The target is Response regulatory domain-containing protein, from the Bacteroidota/Chlorobiota group.

Target sequence: MKMKNILFYSPDLSFCASVLMYFEKKYAVTTTNDFHQIEVFLKNSEFDMLILDSQPNEKIEQLICNIRPIPIIMTYVFTRNILTLESQIRSHVNAILYKPFDFEEMSGKIDILMAN

Starting minibinder sequence: SQARRERYFDLVLIIVALIASGGAPDASEEELDEFIAALDSDLLNAPLSLFAENPEVFDGDLEEIVEAVNQALEKRGVRITKEQLQAAYERYQ

Modelled complex:
């Protein structure tokens, strides 16, 4: 059986590197720190999941509404002033992990979503 | 309306603050922000998911809201009471 393909976006290169290292034997992870590369990757390859490390914003909302349906996890810090956008985004994503979290929590969310 | 949406956001934030503080905060807004930032992701997600998926619950009276929140938190072993919610709502008016 093929290893599951994950596209991981984060503007934080250290986080991208950590995700690659942690999951190297469990998932086929492709990372990018360039928001505009997300759609390029999704068009050129098949991914089983998209993970978006970003605070909610209008560009993220537009992205998740316009891509093909795959499981999406978002990771970010909860703040009171993002409630409106979070409420809208929550209907389009499959899970939200609020920072801080550890990689076991992230792996558990990935495994749950991939089993379905 | 926008005023109704803002009321729902206030109630959701008060509920999150009650969960984070263990029931009856005598805390500044800055202290509540710290408690919320340290809250387990699943405990924070429960009331936020309820609001996003079933916003009509927040049209009900406080007893109905508390019952729905406690059902969402049942597996986490956390409960709030109507009295806690009412007191927090009056405090943060």
């Amino acid at each position: 059986m093929k290893m599951k393909n994950i596209l991981f976006y984060s503007p934080d290169l250290s986080f991208c590197a950590s995700v690659l290292m942690y999951f190297e034997k469990k998932y086929a992870v492709t990372t990018t720190n360039d928001f505009h590369q997300i759609e390029v990757f999704l068009k050129n390859s098949e991914f089983d999941m998209l993970i978006l490390d970003s605070q909610p914003n209008e560009k993220i909302e537009q992205l998740i509404c316009n891509i093909r349906p795959i499981p999406i996890i978002m990771t970010y810090v909860f703040t009171r002033n993002i409630l409106t956008l979070e409420s809208q985004i929550r209907s389009h994503v499959n899970a939200i992990l609020y920072k801080p979290f550890d990689f076991e929590e992230m792996s558990g969310k990935i495994d749950i979503l991939m089993a379905n | 309306s926008q005023a109704r949406r803002e009321r729902y956001f206030d109630l959701v934030l008060i509920i999150v603050a009650l969960i984070a503080s263990g029931g009856a905060p005598d805390a500044s807004e800055e202290e509540l922000d710290e408690f919320i930032a340290a809250l387990d992701s699943d405990l924070l997600n429960a009331p936020l998911s309820l609001f996003a998926e079933n916003p009509e619950v927040f049209d009900g009276d406080l007893e109905e809201i508390v019952e729905a929140v406690n059902q969402a938190l049942e597996k986490r072993g956390v409960r709030i009471t109507k009295e806690q919610l009412q007191a927090a709502y009056e405090r943060y008016q």

All structures here are computer models, and every effect on binding is predicted from them rather than measured.

The first variant makes two substitutions in the binder, D33E and L44R. D33, in helix 2, forms a salt bridge with target R80, while L44, in helix 3, rests against target F78 and Y98. The variant ranks worse than the starting design and is dropped. It cannot be placed reliably on the target, so its contacts are unknown. A charged arginine probably suits the two aromatic rings less well than leucine, though the longer acid may also contribute.

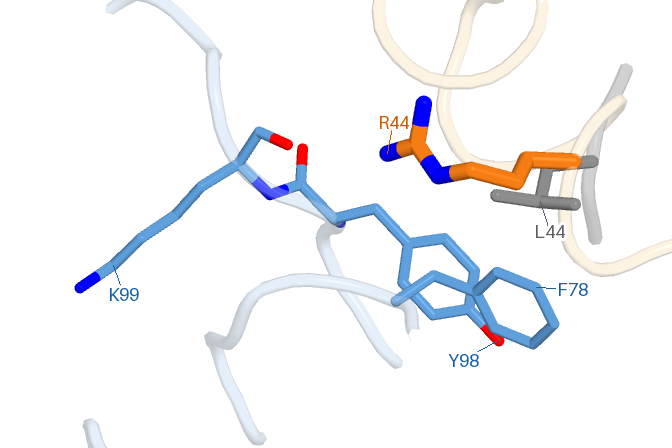
L44R overlaid on the earlier pose near target F78, Y98 and K99, with the old side chain gray, the new one orange and target residues blue. Dashes in these pictures mark polar contacts in a single prediction; a bond that most other predictions lack is treated as absent in the text.

Next come D10S and S49T. D10, in helix 1, has no stable target contact, and S49, in helix 3, hydrogen-bonds to target R90. This is a better predicted binder and becomes the best design so far. T49 keeps the hydrogen bond, and S10 grazes target R80. Elsewhere, binder E6 gains contacts with target L83 and T84, and binder E29 pairs with target R80, while binder L13 and D42 lose target R80 and K109, respectively. The gain may come from this broader adjustment.

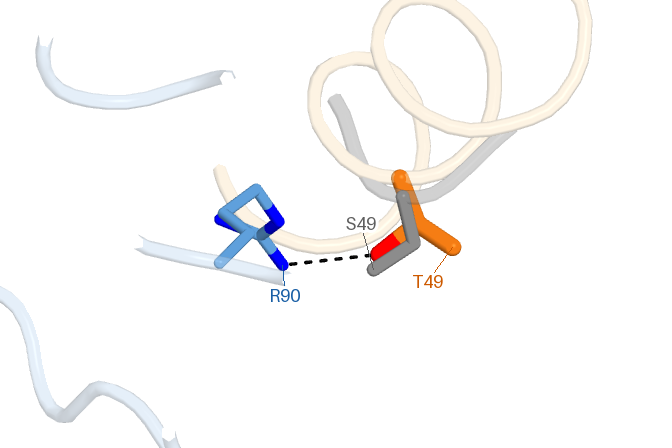
S49T beside target R90.

N45Q and L48G both alter helix 3. N45 hydrogen-bonds to target R90 and the backbone of target I96, and lies against target Y98. L48 covers target F78 and Y98. The pair is predicted to bind far more weakly, and no dependable complex emerges. Glycine removes a hydrophobic side chain and tends to loosen helices, while glutamine may be too long to reproduce the hydrogen bonds.

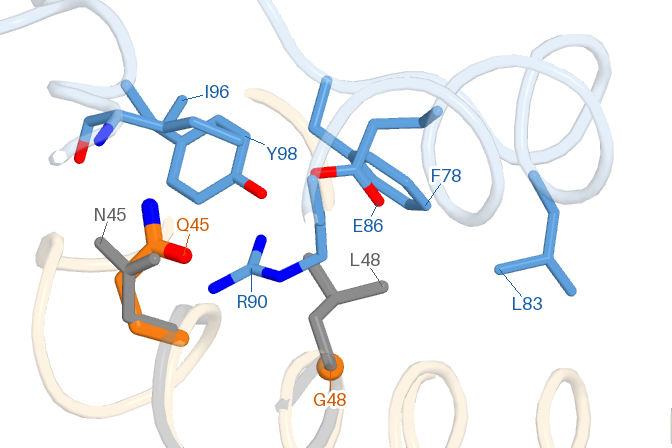
N45Q and L48G overlaid on the earlier pose, with target F78, R90, I96 and Y98.

L13Y, E29V and L44V change helices 1, 2 and 3, respectively. L13 touches target F78, E29 pairs with target R80, and L44 meets target F78 and Y98. The result ranks far worse, with its placement uncertain. Valine cannot form the salt bridge and has less reach than leucine, and tyrosine may crowd target F78. Any of these could matter.

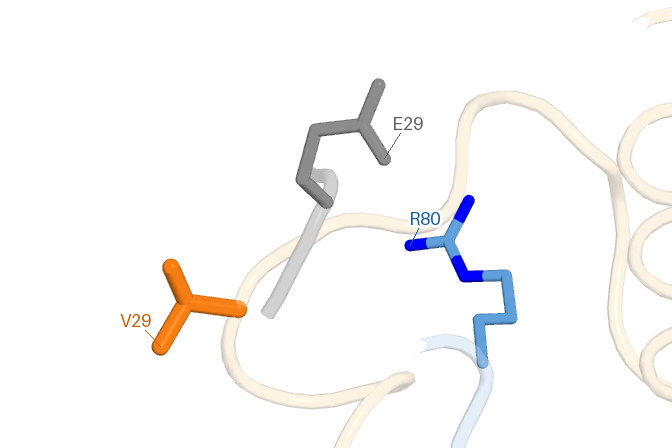
E29V on the earlier pose, beside target R80.

Another variant combines E29D and I36V in helix 2 with D40L in the following loop. E29 and I36 both contact target R80, I36 also meets target F78, and D40 sits near the like-charged target E105. It is a far poorer predicted binder, without a trustworthy binding geometry. Shortening two contact residues may cost more than removing a repulsion gains, or leucine may disturb the loop.

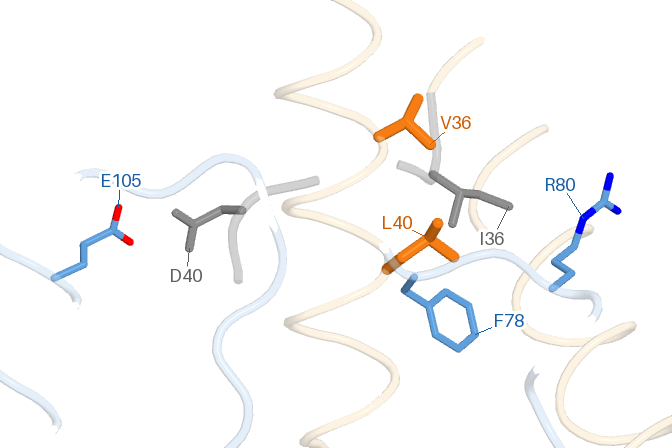
I36V and D40L on the earlier pose, with target F78, R80 and E105.

F9L, E29R and A37K are tested together. F9, in helix 1, leans on target L83, E29 pairs with target R80, and A37, in helix 2, skims target V77, F78, K99 and P100. Predicted binding is far weaker, and the contacts are unresolved. Charge repulsion is plausible, since the new positive side chains would lie near target R80 and K99.

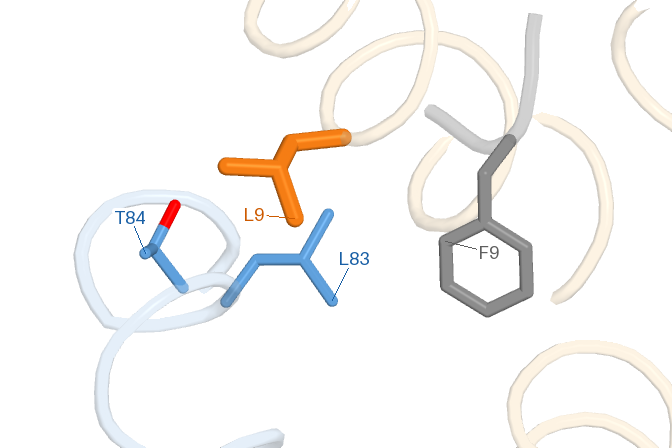
F9L on the earlier pose, near target L83 and T84.

L13F, E29Y and A52G replace residues that contact target F78, R80 and R90, respectively. This combination ranks far worse and finds no convincing position on the target. Likely contributors are the loss of an acid beside target R80, extra bulk beside target F78 and a flexible glycine in helix 3.

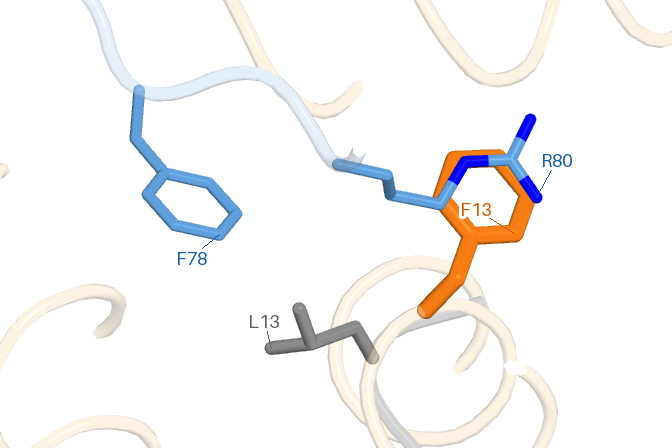
L13F on the earlier pose, with target F78 and R80.

L32V and D33L change neighbors in helix 2. L32 only brushes target R80, whereas D33 forms a salt bridge with it. The variant is predicted to bind far more weakly. Its orientation is unclear, but leucine cannot balance a positive charge, so the result is consistent with target R80 needing acidic partners.

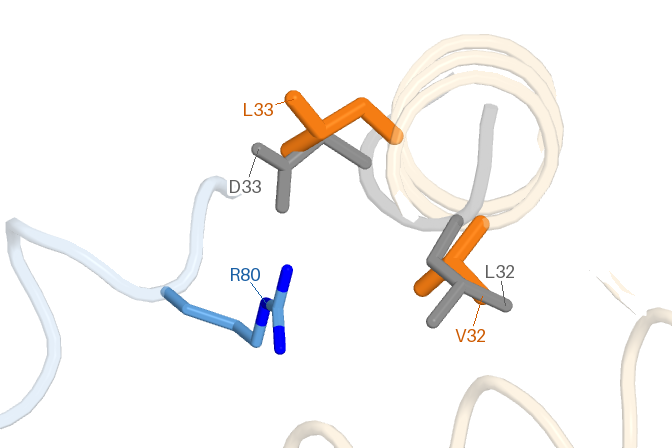
D33L and L32V on the earlier pose, beside target R80.

Now consider I36Q, L48F and T49D. I36 lies against target F78 and R80, L48 against target F78 and Y98, and T49 hydrogen-bonds to target R90. Together the substitutions give a far poorer predicted binder with no reliable fit. Aspartate could in principle pair with arginine, so suspicion falls more on the polar glutamine and bulky phenylalanine at the aromatic patch, although neither is tested alone.

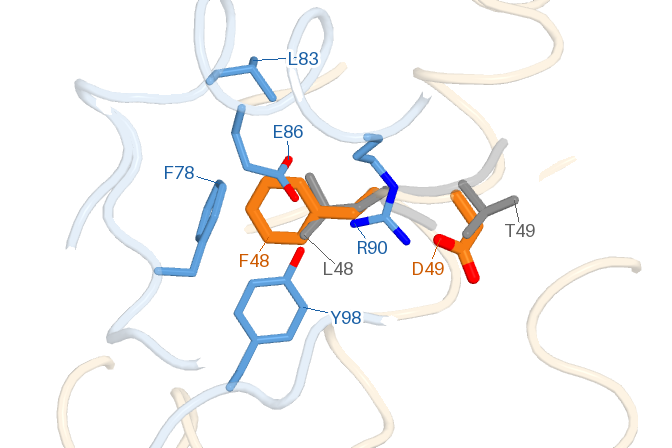
L48F and T49D on the earlier pose, with target F78, R90 and Y98.

The design carrying D10S and S49T next receives E6V and P47A. E6, in helix 1, touches target L83 and hydrogen-bonds to target T84. P47, in helix 3, has no lasting target contact. The variant ranks better, and both substitutions are kept. V6 retains the contact with target L83 without the hydrogen bond, and binder D40 is no longer close to target E105. Valine may suit its nonpolar neighbor, and alanine may steady the helix by restoring the backbone NH that proline lacks.

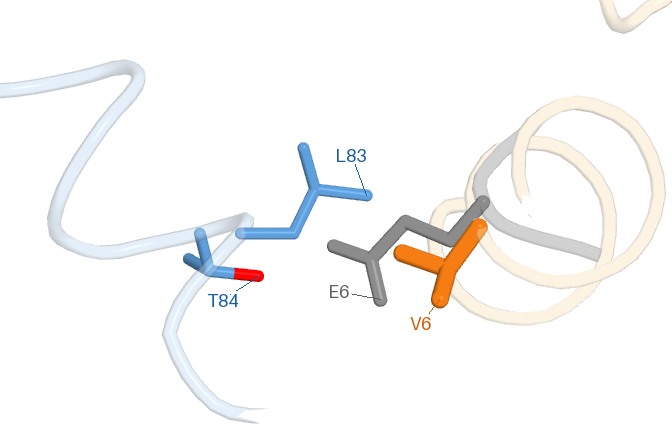
E6V beside target L83 and T84.

L44N, L48A and F51L all fall in helix 3. L44 and L48 cover target F78 and Y98, L48 now also reaches target R90, and F51 touches target L83. The variant ranks far worse than the best design so far, and its interface cannot be assigned with confidence. Each replacement is smaller or more polar, which probably erodes the helix's hydrophobic face.

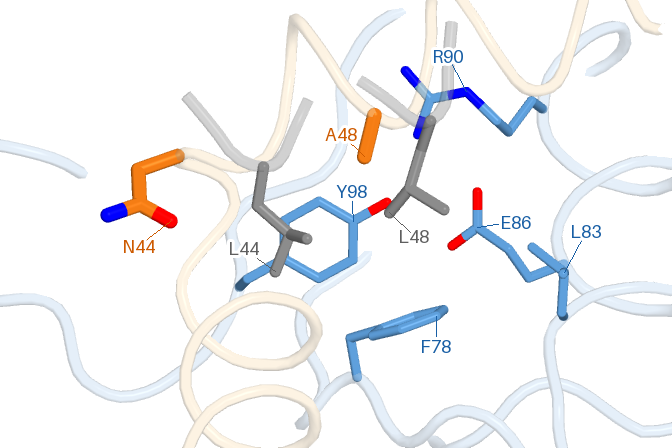
L48A and L44N on the earlier pose, with target F78, L83, R90 and Y98.

In N45T with L48R, one substitution replaces the hydrogen-bond partner of target R90 and I96, and the other the leucine against target F78, R90 and Y98. Binding is predicted to be far weaker, and the modelled arrangement is unreliable. Threonine lacks asparagine's amide, while arginine would bring positive charge into a largely nonpolar site beside target R90.

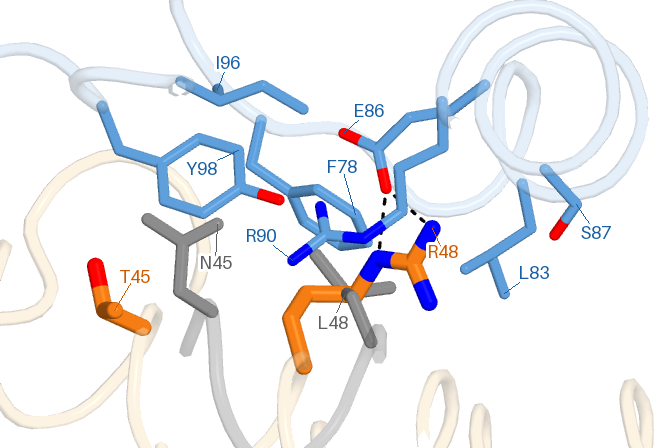
L48R and N45T with target F78, R90, I96 and Y98.

F9P, D42Q and L48M follow. F9 touches target L83, D42 in helix 3 again pairs with target K109, and L48 sits against target F78, R90 and Y98. This is a far poorer predicted binder with no well-defined pose. Proline may distort helix 1, and glutamine gives up a charge, so the result says little about methionine itself.

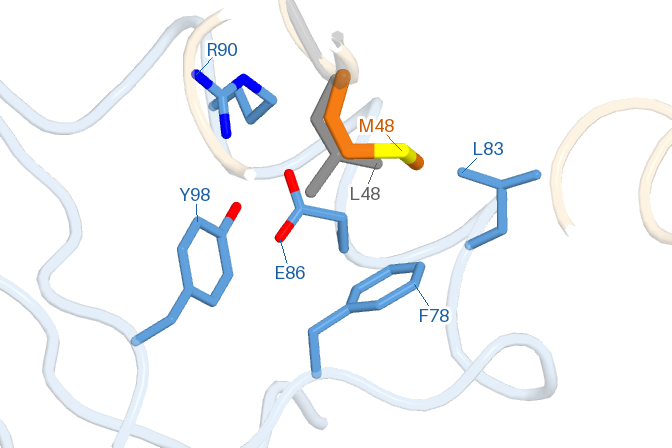
L48M on the earlier pose, with target F78, R90 and Y98.

F9M, I15T and A20V are confined to helix 1. Of the old residues, only F9 has a steady partner, target L83. The variant is predicted to bind more tightly and becomes the best design so far. M9 still meets target L83, binder V6 loses that contact, and binder Q2 gains a hydrogen bond to target T84. Flexible methionine may let the helix settle differently, though T15 and V20, still without steady target contacts, could act through the fold.

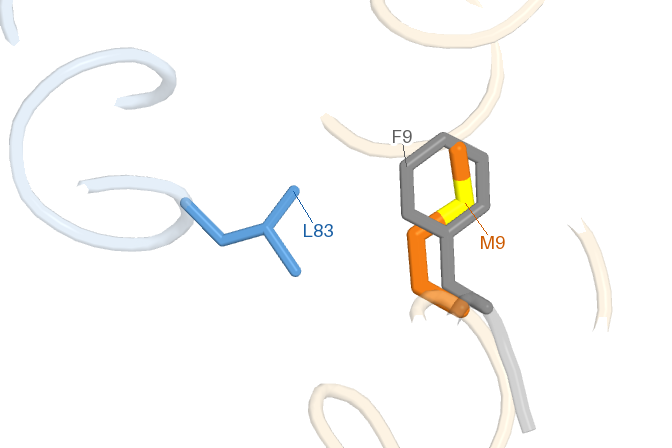
F9M beside target L83.

L44A and F51L return to helix 3, where L44 rests on target F78 and Y98, and F51 on target L83 and S87. The pair ranks far worse, leaving the binding mode uncertain. Both side chains shrink while remaining nonpolar, which suggests that this face needs enough volume as well as hydrophobicity.

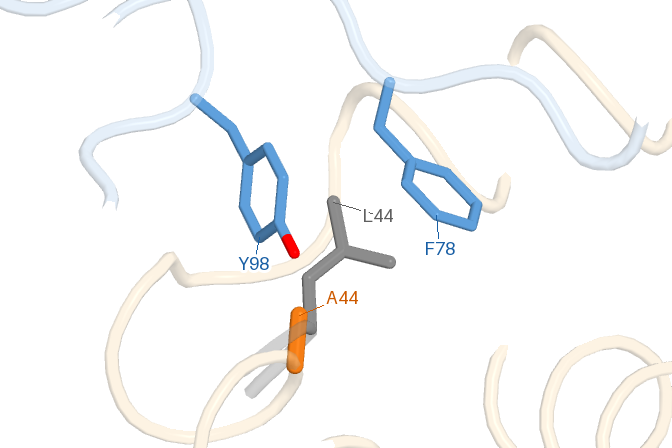
L44A with target F78 and Y98.

G23A, T49E and Y89E are widely spaced. G23, in a loop, and Y89, in helix 6, have no persistent target contacts, while T49 hydrogen-bonds to target R90. The outcome is a better predicted binder, and all three are carried forward. E49 only grazes target R90, so a salt bridge cannot be claimed, and A23 and E89 gain no steady partners. The contacts do not explain this improvement.

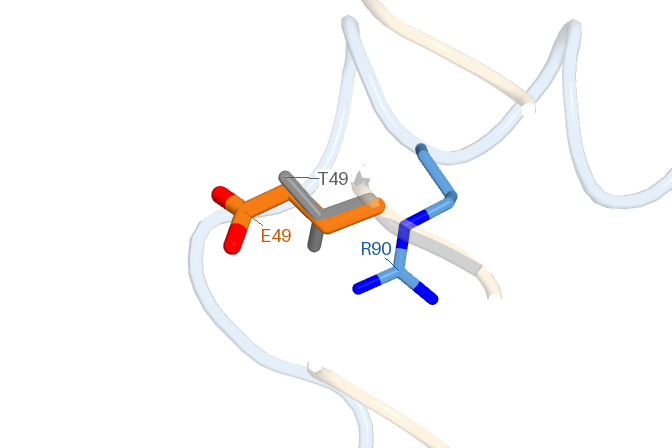
T49E beside target R90.

I14R and D33E both concern target R80, which I14 touches from helix 1 and D33 holds in a salt bridge. The variant is predicted to bind far more weakly and has no credible docking position. The added arginine may repel the target's, and glutamate may place its charge less well than aspartate.

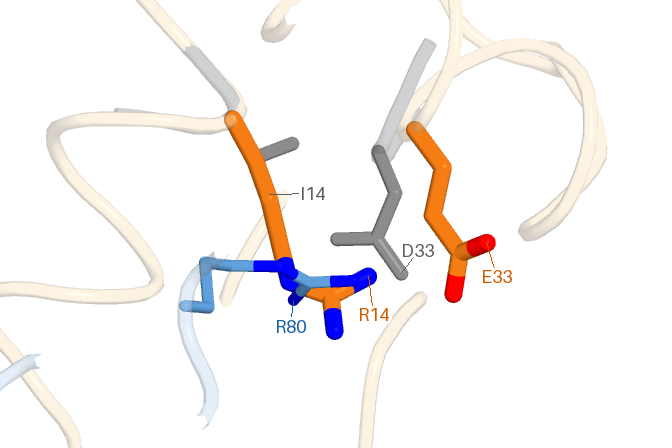
I14R and D33E on the earlier pose, around target R80.

M9L and L44Y exchange the methionine against target L83 and the leucine against target F78 and Y98. The ranking is far worse, and the new contacts cannot be determined. Tyrosine may be too large for a site that seems to fit leucine closely, but M9L could share the responsibility.

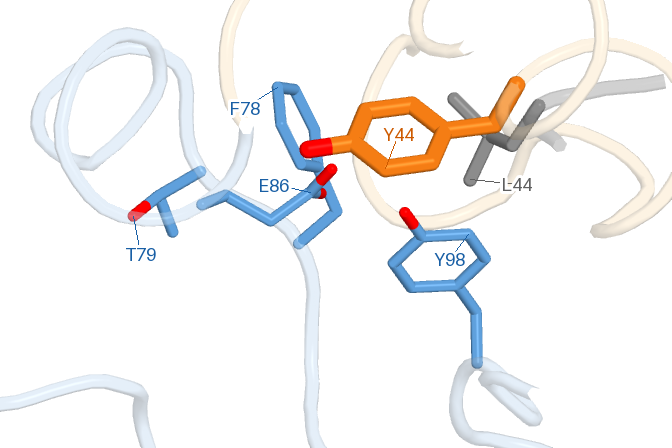
L44Y on the earlier pose, with target F78, T79, E86 and Y98.

D42H and N45V alter polar residues in helix 3. D42 pairs with target K109, and N45 hydrogen-bonds to target R90 and the I96 backbone while touching target Y98. This variant is a far poorer predicted binder. H42 has no stable partner, and V45 keeps only the contact with target Y98. Binder S41 also loses its backbone hydrogen bond and packing with target Y98, and binder F51 leaves target S87, although binder V6 regains target L83. The lost polar links probably help hold helix 3 in register.

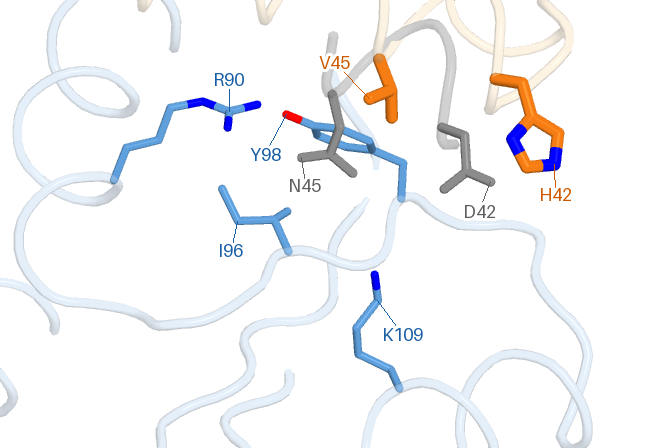
N45V and D42H with target R90, I96, Y98 and K109.

The best design overall is the one completed by G23A, T49E and Y89E. It ranks far better than the start and has a confidently predicted interface. Relative to the starting sequence, it carries E6V, F9M, D10S, I15T, A20V, G23A, P47A, S49E and Y89E.

Final sequence: SQARRVRYMSLVLITVALIVSGAAPDASEEELDEFIAALDSDLLNAALELFAENPEVFDGDLEEIVEAVNQALEKRGVRITKEQLQAAEERYQ

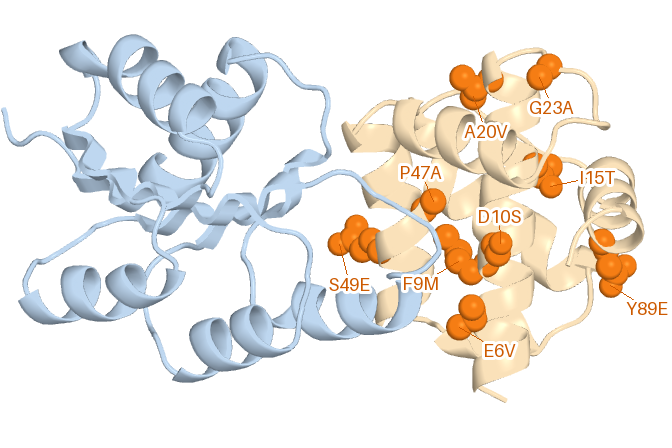
The final complex, with the target pale blue, the binder pale orange and side chains that differ from the start as orange spheres.

The predictions favor a closely fitted hydrophobic center surrounded by specific polar contacts. Because substitutions always come in groups here, preferences at single positions are inferences. At the center, binder L44 and L48 cover target F78 and Y98, with binder L13 and I36 also against target F78. Medium-sized aliphatic side chains appear to suit these sites, and every variant that changes one ranks lower. Nearby, target L83 takes nonpolar partners, binder M9 and F51.

Around this center, the predictions favor asparagine at binder position 45, to hydrogen-bond to target R90 and the I96 backbone, and aspartate at 42, to pair with target K109. Binder S41 adds a hydrogen bond to the target Y98 backbone, and binder Q2 one to target T84. Target R80 appears best served by two acids, binder E29 and D33, with a hydrogen bond from binder S10 and packing from binder I14 and I36.

The changes to avoid, on these predictions, are shrinking, enlarging or adding polarity to the central hydrophobic residues, replacing binder N45, and removing acids or adding positive charge near target R80. The favored variants leave those features intact and vary binder positions at the edge of the interface, such as 6, 9, 10 and 49, along with positions that make no steady target contact.